# Designing a minibinder for glycine cleavage system H protein

Our target is the H protein of the glycine cleavage system, a small carrier that shuttles reaction intermediates on a lipoyl arm.

Target sequence: MTVKYTPDHEWIELTGDDDIATVGITQHAQDALGDVVFVDLPAVGATLEQKAIAGVVESVKAAADLYAPVSGSVIDVNEALRADPSLANSDPLGQGWFFKIKLSDRAQFDALLDGPAYEQLVQNS

Our starting binder, 76 residues long: DKISLKEFQETNKILYLTLVENPDDLESKRDYEEVRRQTRELIKKGELVREGQILMTRKMRKIIAKLLRKLARKNQ

Structure prediction before any mutation:
């Protein structure tokens, strides 16, 4: 199990050796956004390129784009999150996950920020 | 004209679940999409929240009232 981060405050977790990863927003992102009221998730079966817009998070005070951390194919989306977007606030690292992606380029995942690097980025912002 | 954030979230959940449970019902789809569209417009204007409560447009209130009447009839 390996977790990586983006400068746009997404997390991505790879738990097995099948190149299937789970994507969500960080604690910092949900705190900065405020109360989430709607989400857009990518279509299952879509192919995403790294840094492409994968979805939208709409909070009471802002709308923010969700970017794909890595290139790949969307294999699952969190329907519970679509029904209850407040999961992004209450459990952003768990039940508030957004989508699962099968990686097309493992090197992209390996180059993402690890925990210490992401913490440094948050401190400097 | 105003409701709590929790009431707003619950109403949105009911709208969404109604759409999912009735995928061929064009009215349910239109209602969900219209509440979302109205909400996005208020967010862009910085007008969705006032004094810790959710402001609702006339259109949003009409949709929610319709939903509540349907639920009341189902429970009779």
């Amino acid at each position: 199990m390996t977790v990586k981060y983006t400068p746009d405050h997404e997390w991505i977790e790879l738990t097995g050796d099948d190149d299937i990863a789970t994507v969500g927003i960080t604690q910092h992102a949900q705190d900065a956004l405020g109360d989430v009221v709607f989400v857009d998730l990518p279509a299952v079966g879509a192919t995403l390129e790294q840094k492409a817009i994968a979805g939208v998070v709409e909070s009471v005070k802002a709308a923010a784009d969700l970017y794909a951390p890595v290139s790949g194919s969307v294999i699952d989306v969190n329907e519970a999150l679509r029904a209850d977007p407040s999961l992004a606030n209450s459990d952003p690292l768990g039940q508030g996950w957004f989508f699962k992606i099968k990686l097309s380029d493992r090197a992209q995942f390996d180059a993402l920020l690890d925990g210490p690097a992401y913490e440094q980025l948050v401190q400097n912002s | 004209d105003k409701i709590s954030l929790k009431e707003f979230q619950e109403t949105n959940k009911i709208l969404y679940l109604t759409l999912v449970e009735n995928p061929d019902d064009l009215e349910s789809k239109r209602d969900y999409e219209e509440v979302r569209r109205q909400t996005r417009e208020l967010i862009k204007k910085g007008e969705l929240v006032r004094e810790g409560q959710i402001l609702m447009t006339r259109k949003m209130r009409k949709i929610i009232a319709k939903l509540l009447r349907k639920l009341a009839r189902k429970n009779q």

The site on the target spans Asp35 to Asp40, the strands and loop from Glu58 to Ala63, and a largely helical patch from Glu79 to Ser86. The binder meets it with its first two helices and the loop that follows. Every structure and outcome here is a computer prediction, not a measurement.

## 1. Leu5 to Glu and Arg36 to Gly

Predicted affinity falls sharply, and the binder can no longer be placed reliably. Leu5, in helix 1, normally rests against the target's Asp35, which glutamate could repel. Arg36, in helix 2, lies on the target's Phe38 and forms salt bridges with Asp40 and Glu58, which glycine cannot do. Either edit could be responsible.

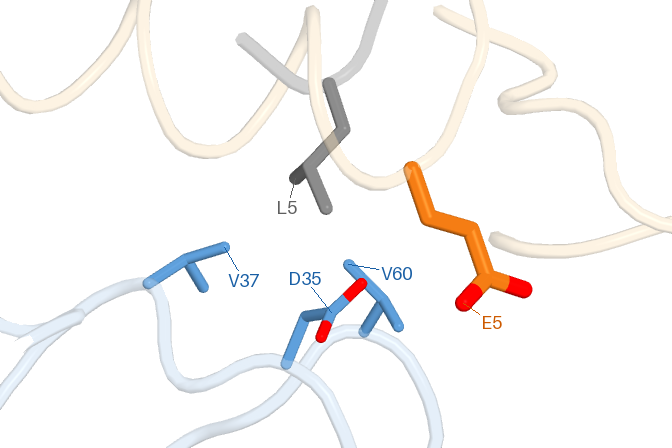
Leu5 to Glu near the target's Asp35, Val37 and Val60, with the old side chain gray, the new one orange and target residues blue. These views use one predicted model apiece and draw its polar contacts as dashes; the discussion ignores those that don't recur across predictions.

## 2. Leu17 to Pro and Ile43 to Thr

Computed binding goes down. Position 17 only grazes the target's Ala83 before and after, but proline may distort helix 1. In helix 2, Thr43 keeps isoleucine's contact with the target's Ala62 and adds Lys61. The binder's Lys13 gains a salt bridge to Asp84, and its Phe8 reaches Phe38 as its Tyr32 lets go. We cannot separate the edits' effects.

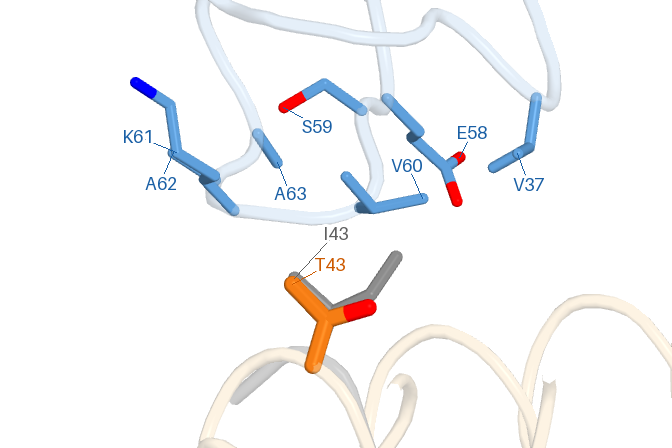
Ile43 to Thr beside the target's Lys61 and Ala62.

## 3. Tyr16 to Gln and Arg36 to Ile

We see a large fall in predicted affinity, with no dependable binding position. Tyr16, in helix 1, hydrogen-bonds to the target's Glu79 and leans on Arg82 and Ala83. Glutamine lacks that broad ring, while isoleucine at 36 cannot pair with the target's acids. Both losses may matter.

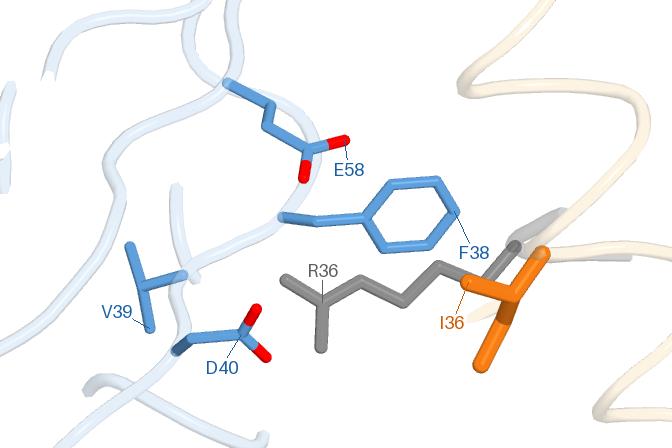
Arg36 to Ile near the target's Phe38, Asp40 and Glu58.

## 4. Leu48 to Glu

Computed binding goes down. This loop position still touches the target's Val60, and the binder's Phe8 even picks up Phe38. But a charged group now sits against a hydrophobic side chain, probably a poorer match than leucine.

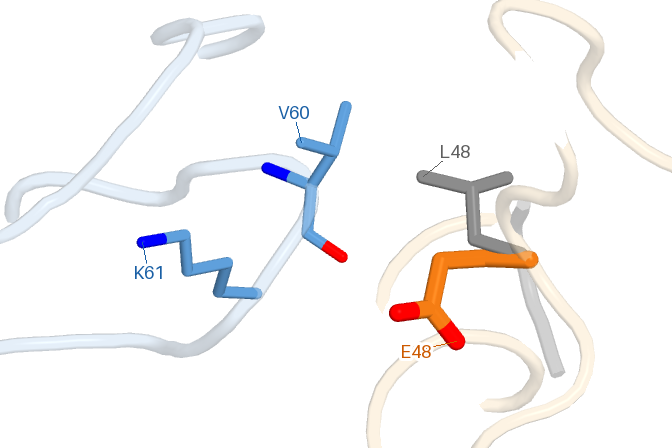
Leu48 to Glu beside the target's Val60 and Lys61.

## 5. Arg36 to Thr and Ile54 to Leu

Predicted affinity falls steeply, and the complex becomes uncertain. Ile54, in helix 3, only brushes the target's Val60, and leucine is chemically similar. Suspicion therefore rests on the short, neutral threonine, which cannot reproduce arginine's salt bridges, though that edit is not tested alone.

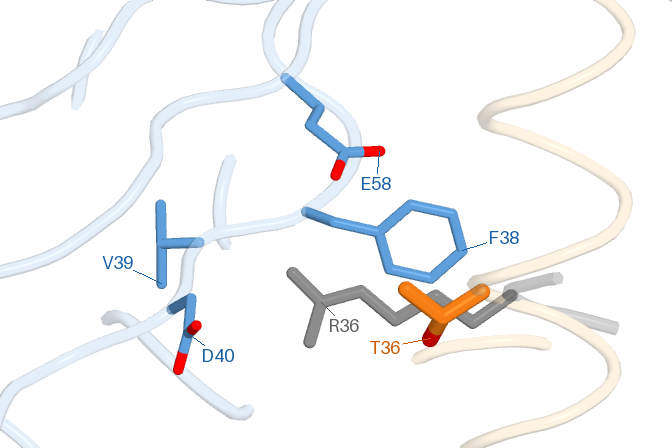
Arg36 to Thr facing the target's Phe38, Asp40 and Glu58.

## 6. Arg40 to Tyr

Predicted affinity rises. This helix 2 position gives up a salt bridge with the target's Glu58 and settles against Ala63 instead. Perhaps the ring covers this surface better, while the binder's Arg36 already supplies Glu58 with a positive partner. We carry Tyr40 forward in the best design so far.

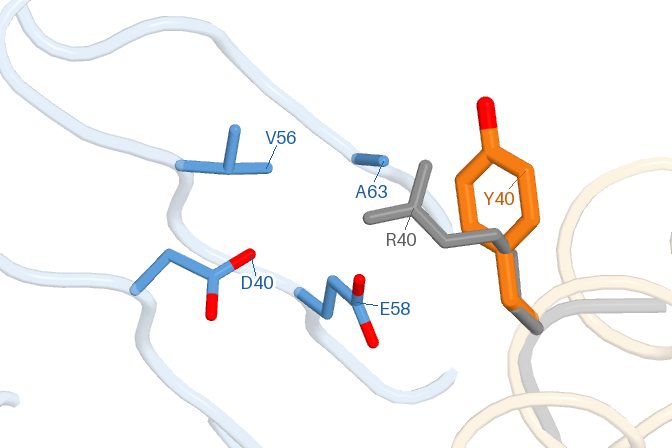
Arg40 to Tyr near the target's Glu58 and Ala63.

## 7. Thr39 to Trp

Computed binding goes down a long way, and no convincing complex emerges. Thr39, in helix 2, sits against the target's Phe38. Another aromatic ring might seem a natural partner, but tryptophan is probably too large for the space.

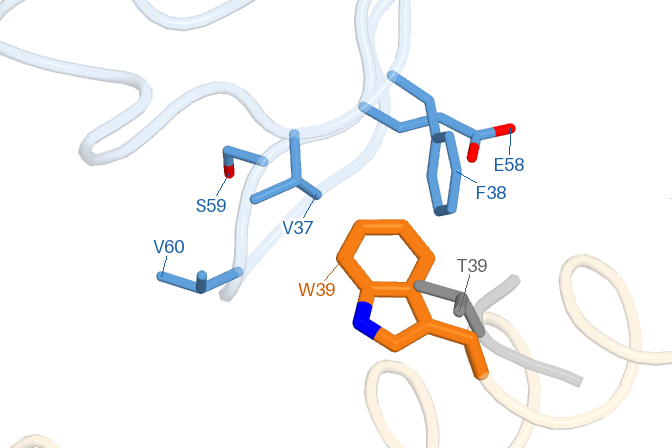
Thr39 to Trp near the target's Val37, Phe38 and Glu58.

## 8. Tyr32 to Leu

Here predicted affinity falls heavily. Tyr32, in helix 2, touches the target's Phe38, whereas leucine makes no lasting contact with the target. The ring may extend the interface or support the binder's own helices, and the contacts cannot tell us which matters.

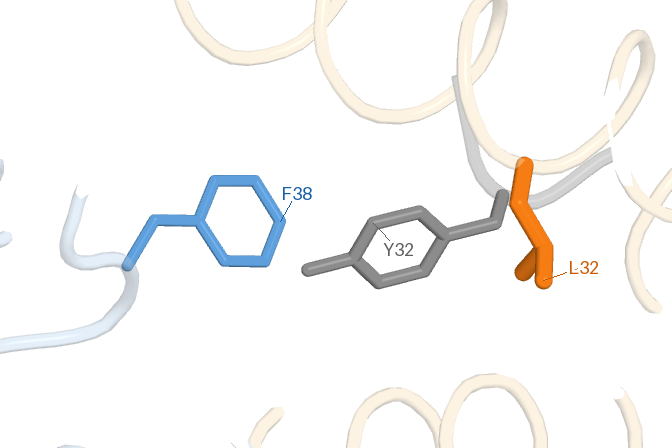
Tyr32 to Leu near the target's Phe38.

## 9. Leu48 to Trp

The result is a steep fall in predicted affinity, with the binder's placement in doubt. Leucine lies against the target's Val60. Tryptophan is also largely hydrophobic, but its double ring may be more than this loop position can accommodate.

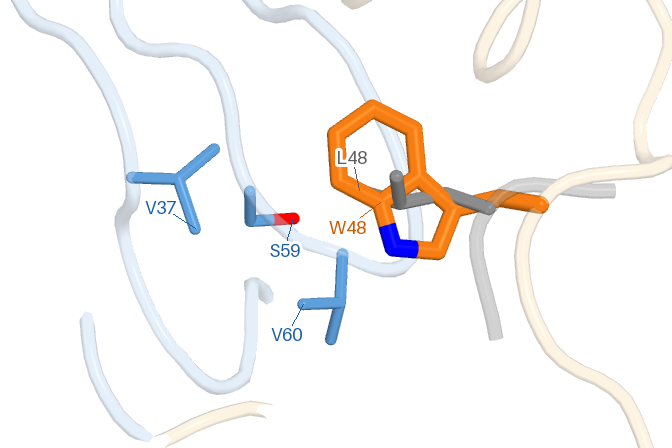
Leu48 to Trp near the target's Val37, Ser59 and Val60.

## 10. Asn12 to Ala

Computed binding goes up. Position 12, in helix 1, keeps its contact with the target's Phe38, and the binder's Phe8 now reaches that ring too. A small nonpolar side chain plausibly lets the helix sit closer, and alanine also favors helix formation. Ala12 joins Tyr40 in the best design so far.

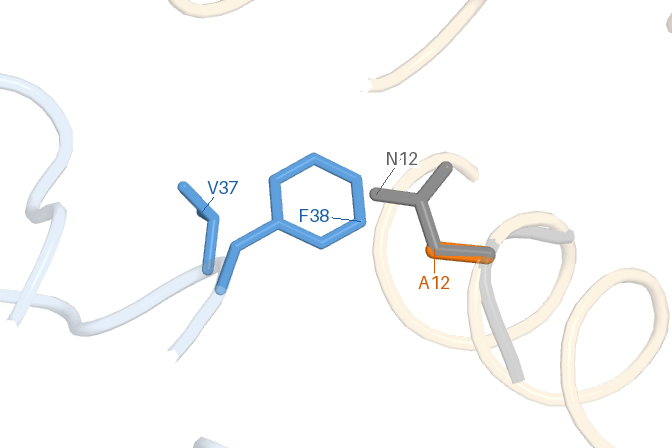
Asn12 to Ala beside the target's Val37 and Phe38.

## 11. Lys13 to Phe and Tyr16 to Lys

Predicted affinity falls sharply, leaving no trustworthy arrangement of the complex. Both helix 1 residues normally touch the target's Ala83. Phenylalanine removes a positive charge near the target's Asp84, while lysine at 16 replaces the ring with a charge that Arg82 could repel. Their effects remain entangled.

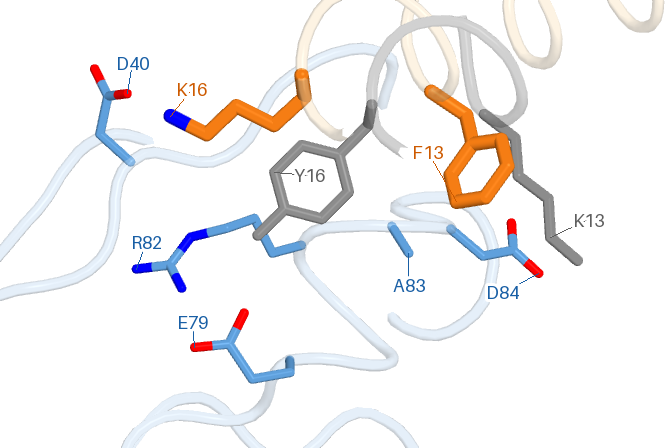
Lys13 to Phe and Tyr16 to Lys near the target's Glu79, Arg82, Ala83 and Asp84.

## 12. Leu26 to Glu and Leu48 to Phe

Computed binding stays about level. Position 26, in helix 2, has no persistent target contact either way. Phe48 retains the target's Val60 and adds Val37, suggesting that a single ring fits here, although the edits could offset each other. Neither is carried forward.

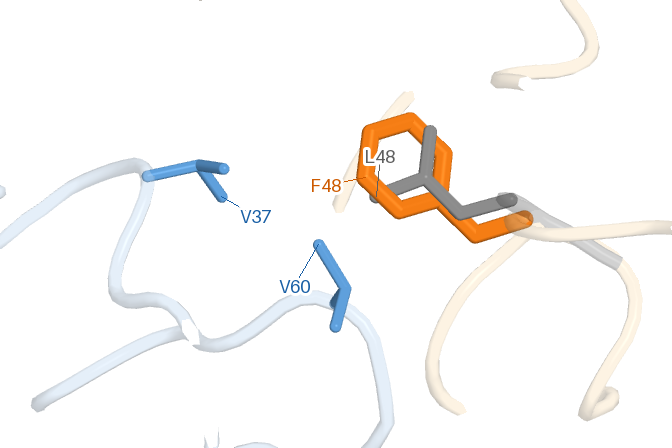
Leu48 to Phe beside the target's Val37 and Val60.

## 13. Val49 to Asn and Leu55 to Glu

Predicted affinity rises. Loop position 49 loses its contact with the target's Val60, and position 55, in helix 3, stays off the interface. The binder's Leu17 now rests on Ala83, while its Tyr32 leaves Phe38, so that particular contact seems dispensable. These shifts do not clearly explain the gain, and neither edit can take sole credit. Both enter the best design so far.

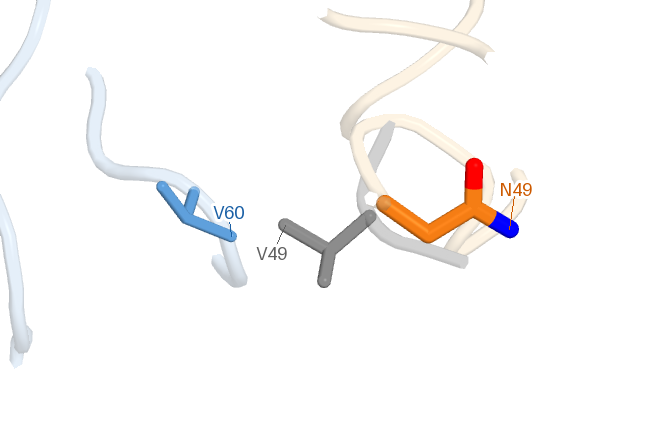
Val49 to Asn near the target's Val60.

## 14. Ala12 to Leu

Computed binding goes down sharply, and the docking becomes unreliable. Alanine fits against the target's Phe38, where leucine probably crowds the ring. Together with the earlier gain over asparagine, this suggests that small size matters more here than hydrophobicity.

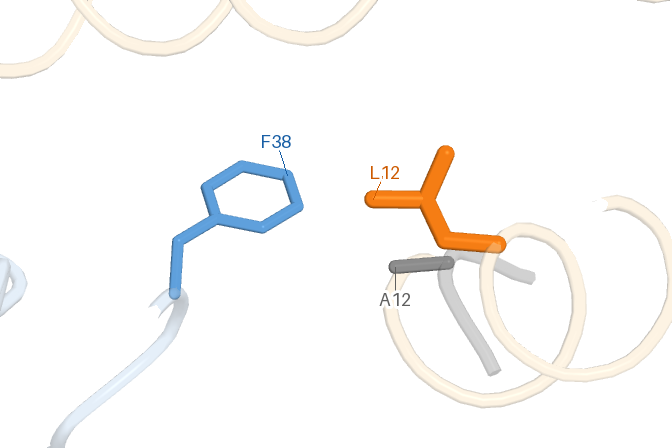
Ala12 to Leu, laid onto the earlier design's pose, beside the target's Phe38.

## 15. Phe8 to Met

We get a large fall in predicted affinity and no well-defined complex. Phe8, in helix 1, spans the target's Val37 and Phe38. Methionine is hydrophobic too, but its flexible chain presumably cannot replace that flat, rigid surface.

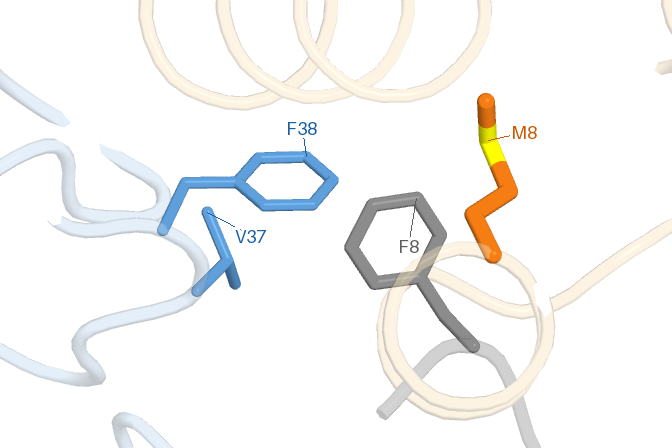
Phe8 to Met, laid onto the earlier design's pose, near the target's Val37 and Phe38.

## 16. Leu17 to Val

Predicted affinity falls a long way, and the binder's position is left unresolved. Leu17 touches the target's Ala83 in the best design so far. Valine is shorter and less comfortable in a helix, so it may both miss that contact and unsettle helix 1.

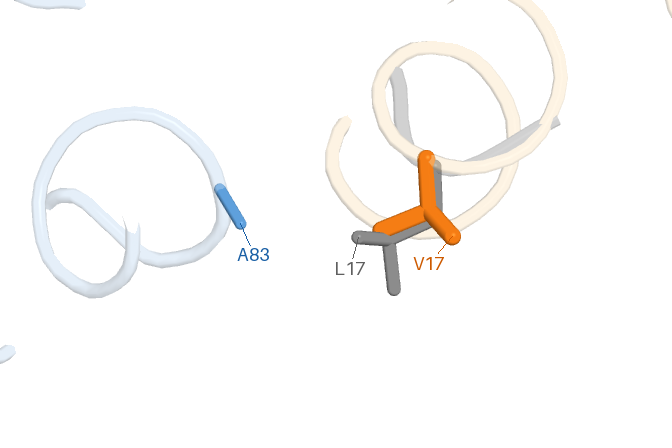
Leu17 to Val, laid onto the earlier design's pose, near the target's Ala83.

## 17. Leu5 to Ile and Gln9 to Arg

Computed binding goes down steeply. Ile5 keeps the target's Asp35 and adds Val60. Arg9, also in helix 1, preserves glutamine's hydrogen bond to the backbone of the target's Val36, and adds a salt bridge to Asp35, a hydrogen bond to Asn89 and contact with Ser86. The binder's Tyr32 and Asn49 return to Phe38 and Val60, respectively, while its Leu17 leaves Ala83. These mostly added contacts do not explain the fall.

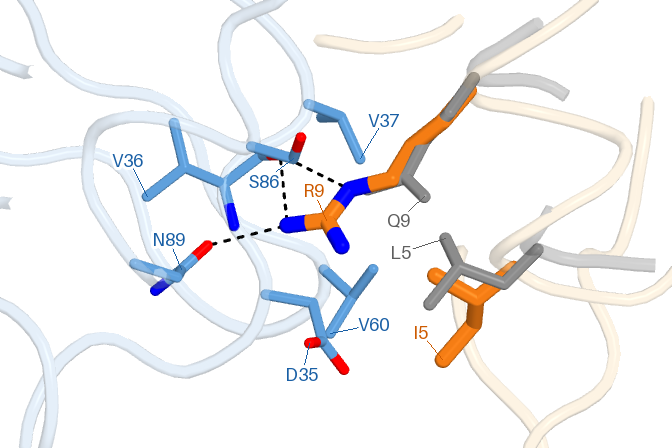
Leu5 to Ile and Gln9 to Arg near the target's Asp35, Val36, Val60, Ser86 and Asn89.

## 18. Gln9 to Phe

Predicted affinity falls sharply, with no credible placement for the binder. Phenylalanine's side chain cannot make glutamine's hydrogen bond to the backbone of the target's Val36, and its bulk may also fit poorly there.

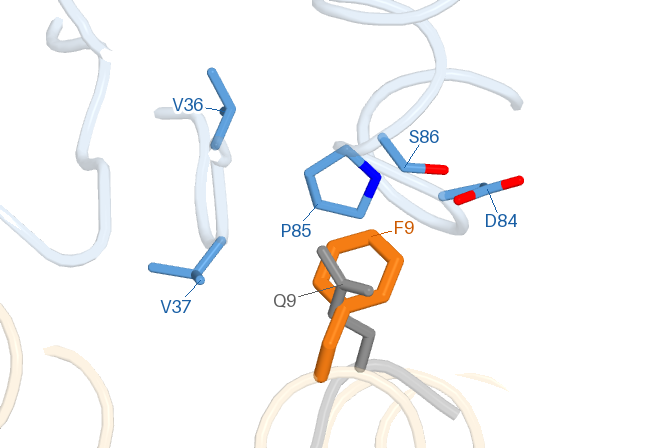
Gln9 to Phe near the target's Val36, Val37 and Ser86.

## 19. Phe8 to Met and Tyr16 to Arg

Computed binding goes far down, and the complex is again poorly defined. The binder gives up the ring against the target's Val37 and Phe38, along with the ring beside Glu79, Arg82 and Ala83. Since methionine at 8 causes a large fall by itself, we learn little about arginine at 16.

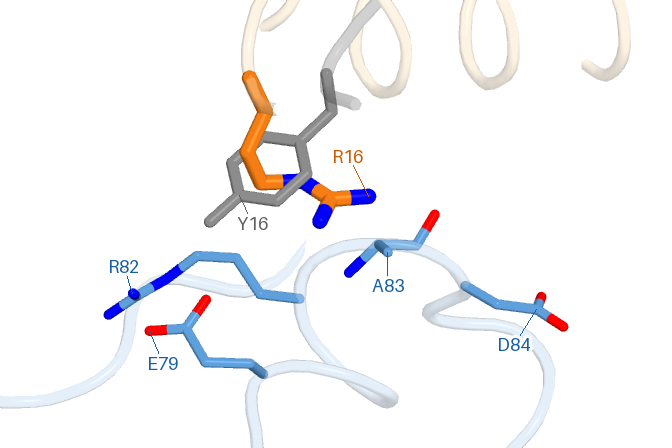
Tyr16 to Arg, laid onto the earlier design's pose, near the target's Glu79, Arg82 and Ala83.

## What this target wants from a binder

The best overall is design 13, which carries Asn12 to Ala, Arg40 to Tyr, Val49 to Asn and Leu55 to Glu. Its predicted affinity is far above the starting design's, and its interface is modelled with confidence.

Final sequence: DKISLKEFQETAKILYLTLVENPDDLESKRDYEEVRRQTYELIKKGELNREGQIEMTRKMRKIIAKLLRKLARKNQ

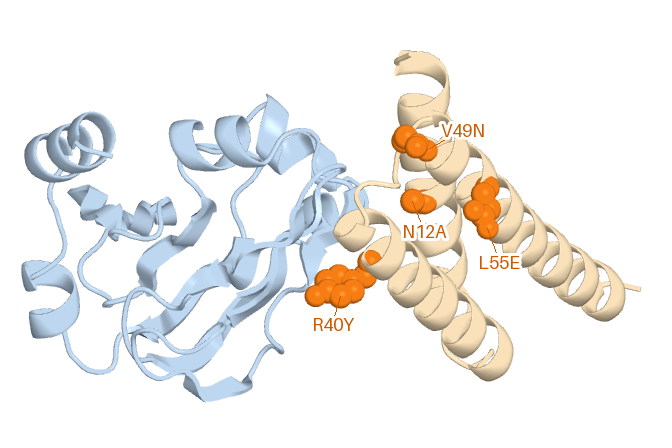
The whole final complex, with the target pale blue, the binder pale orange and side chains that differ from the start as orange spheres.

The predictions favor a close fit around the target's Phe38, with an aromatic ring at binder position 8, a tiny side chain at 12 and a compact one at 39. They also favor keeping the binder's Tyr32, even without a lasting target contact.

Toward the target's acids, they favor the binder's Arg36 bridging Asp40 and Glu58, and its Tyr16 bonding to Glu79, although both are only ever edited alongside other positions. Tyrosine is preferred to arginine at binder position 40, where it finally lies against Glu58 and Ala63.

Around the edges, the predictions favor the binder's Gln9 for the Val36 backbone, Leu17 against Ala83, and a medium-sized hydrophobic residue at 48 against Val60. Its Leu5, Lys13 and Ile43 complete the interface, and polar residues at 49 and 55 are favored as a pair.

What they suggest avoiding is extra bulk at binder positions 12 and 39, tryptophan or negative charge at 48, shortening Leu17, and giving up the ring at 8 or 32.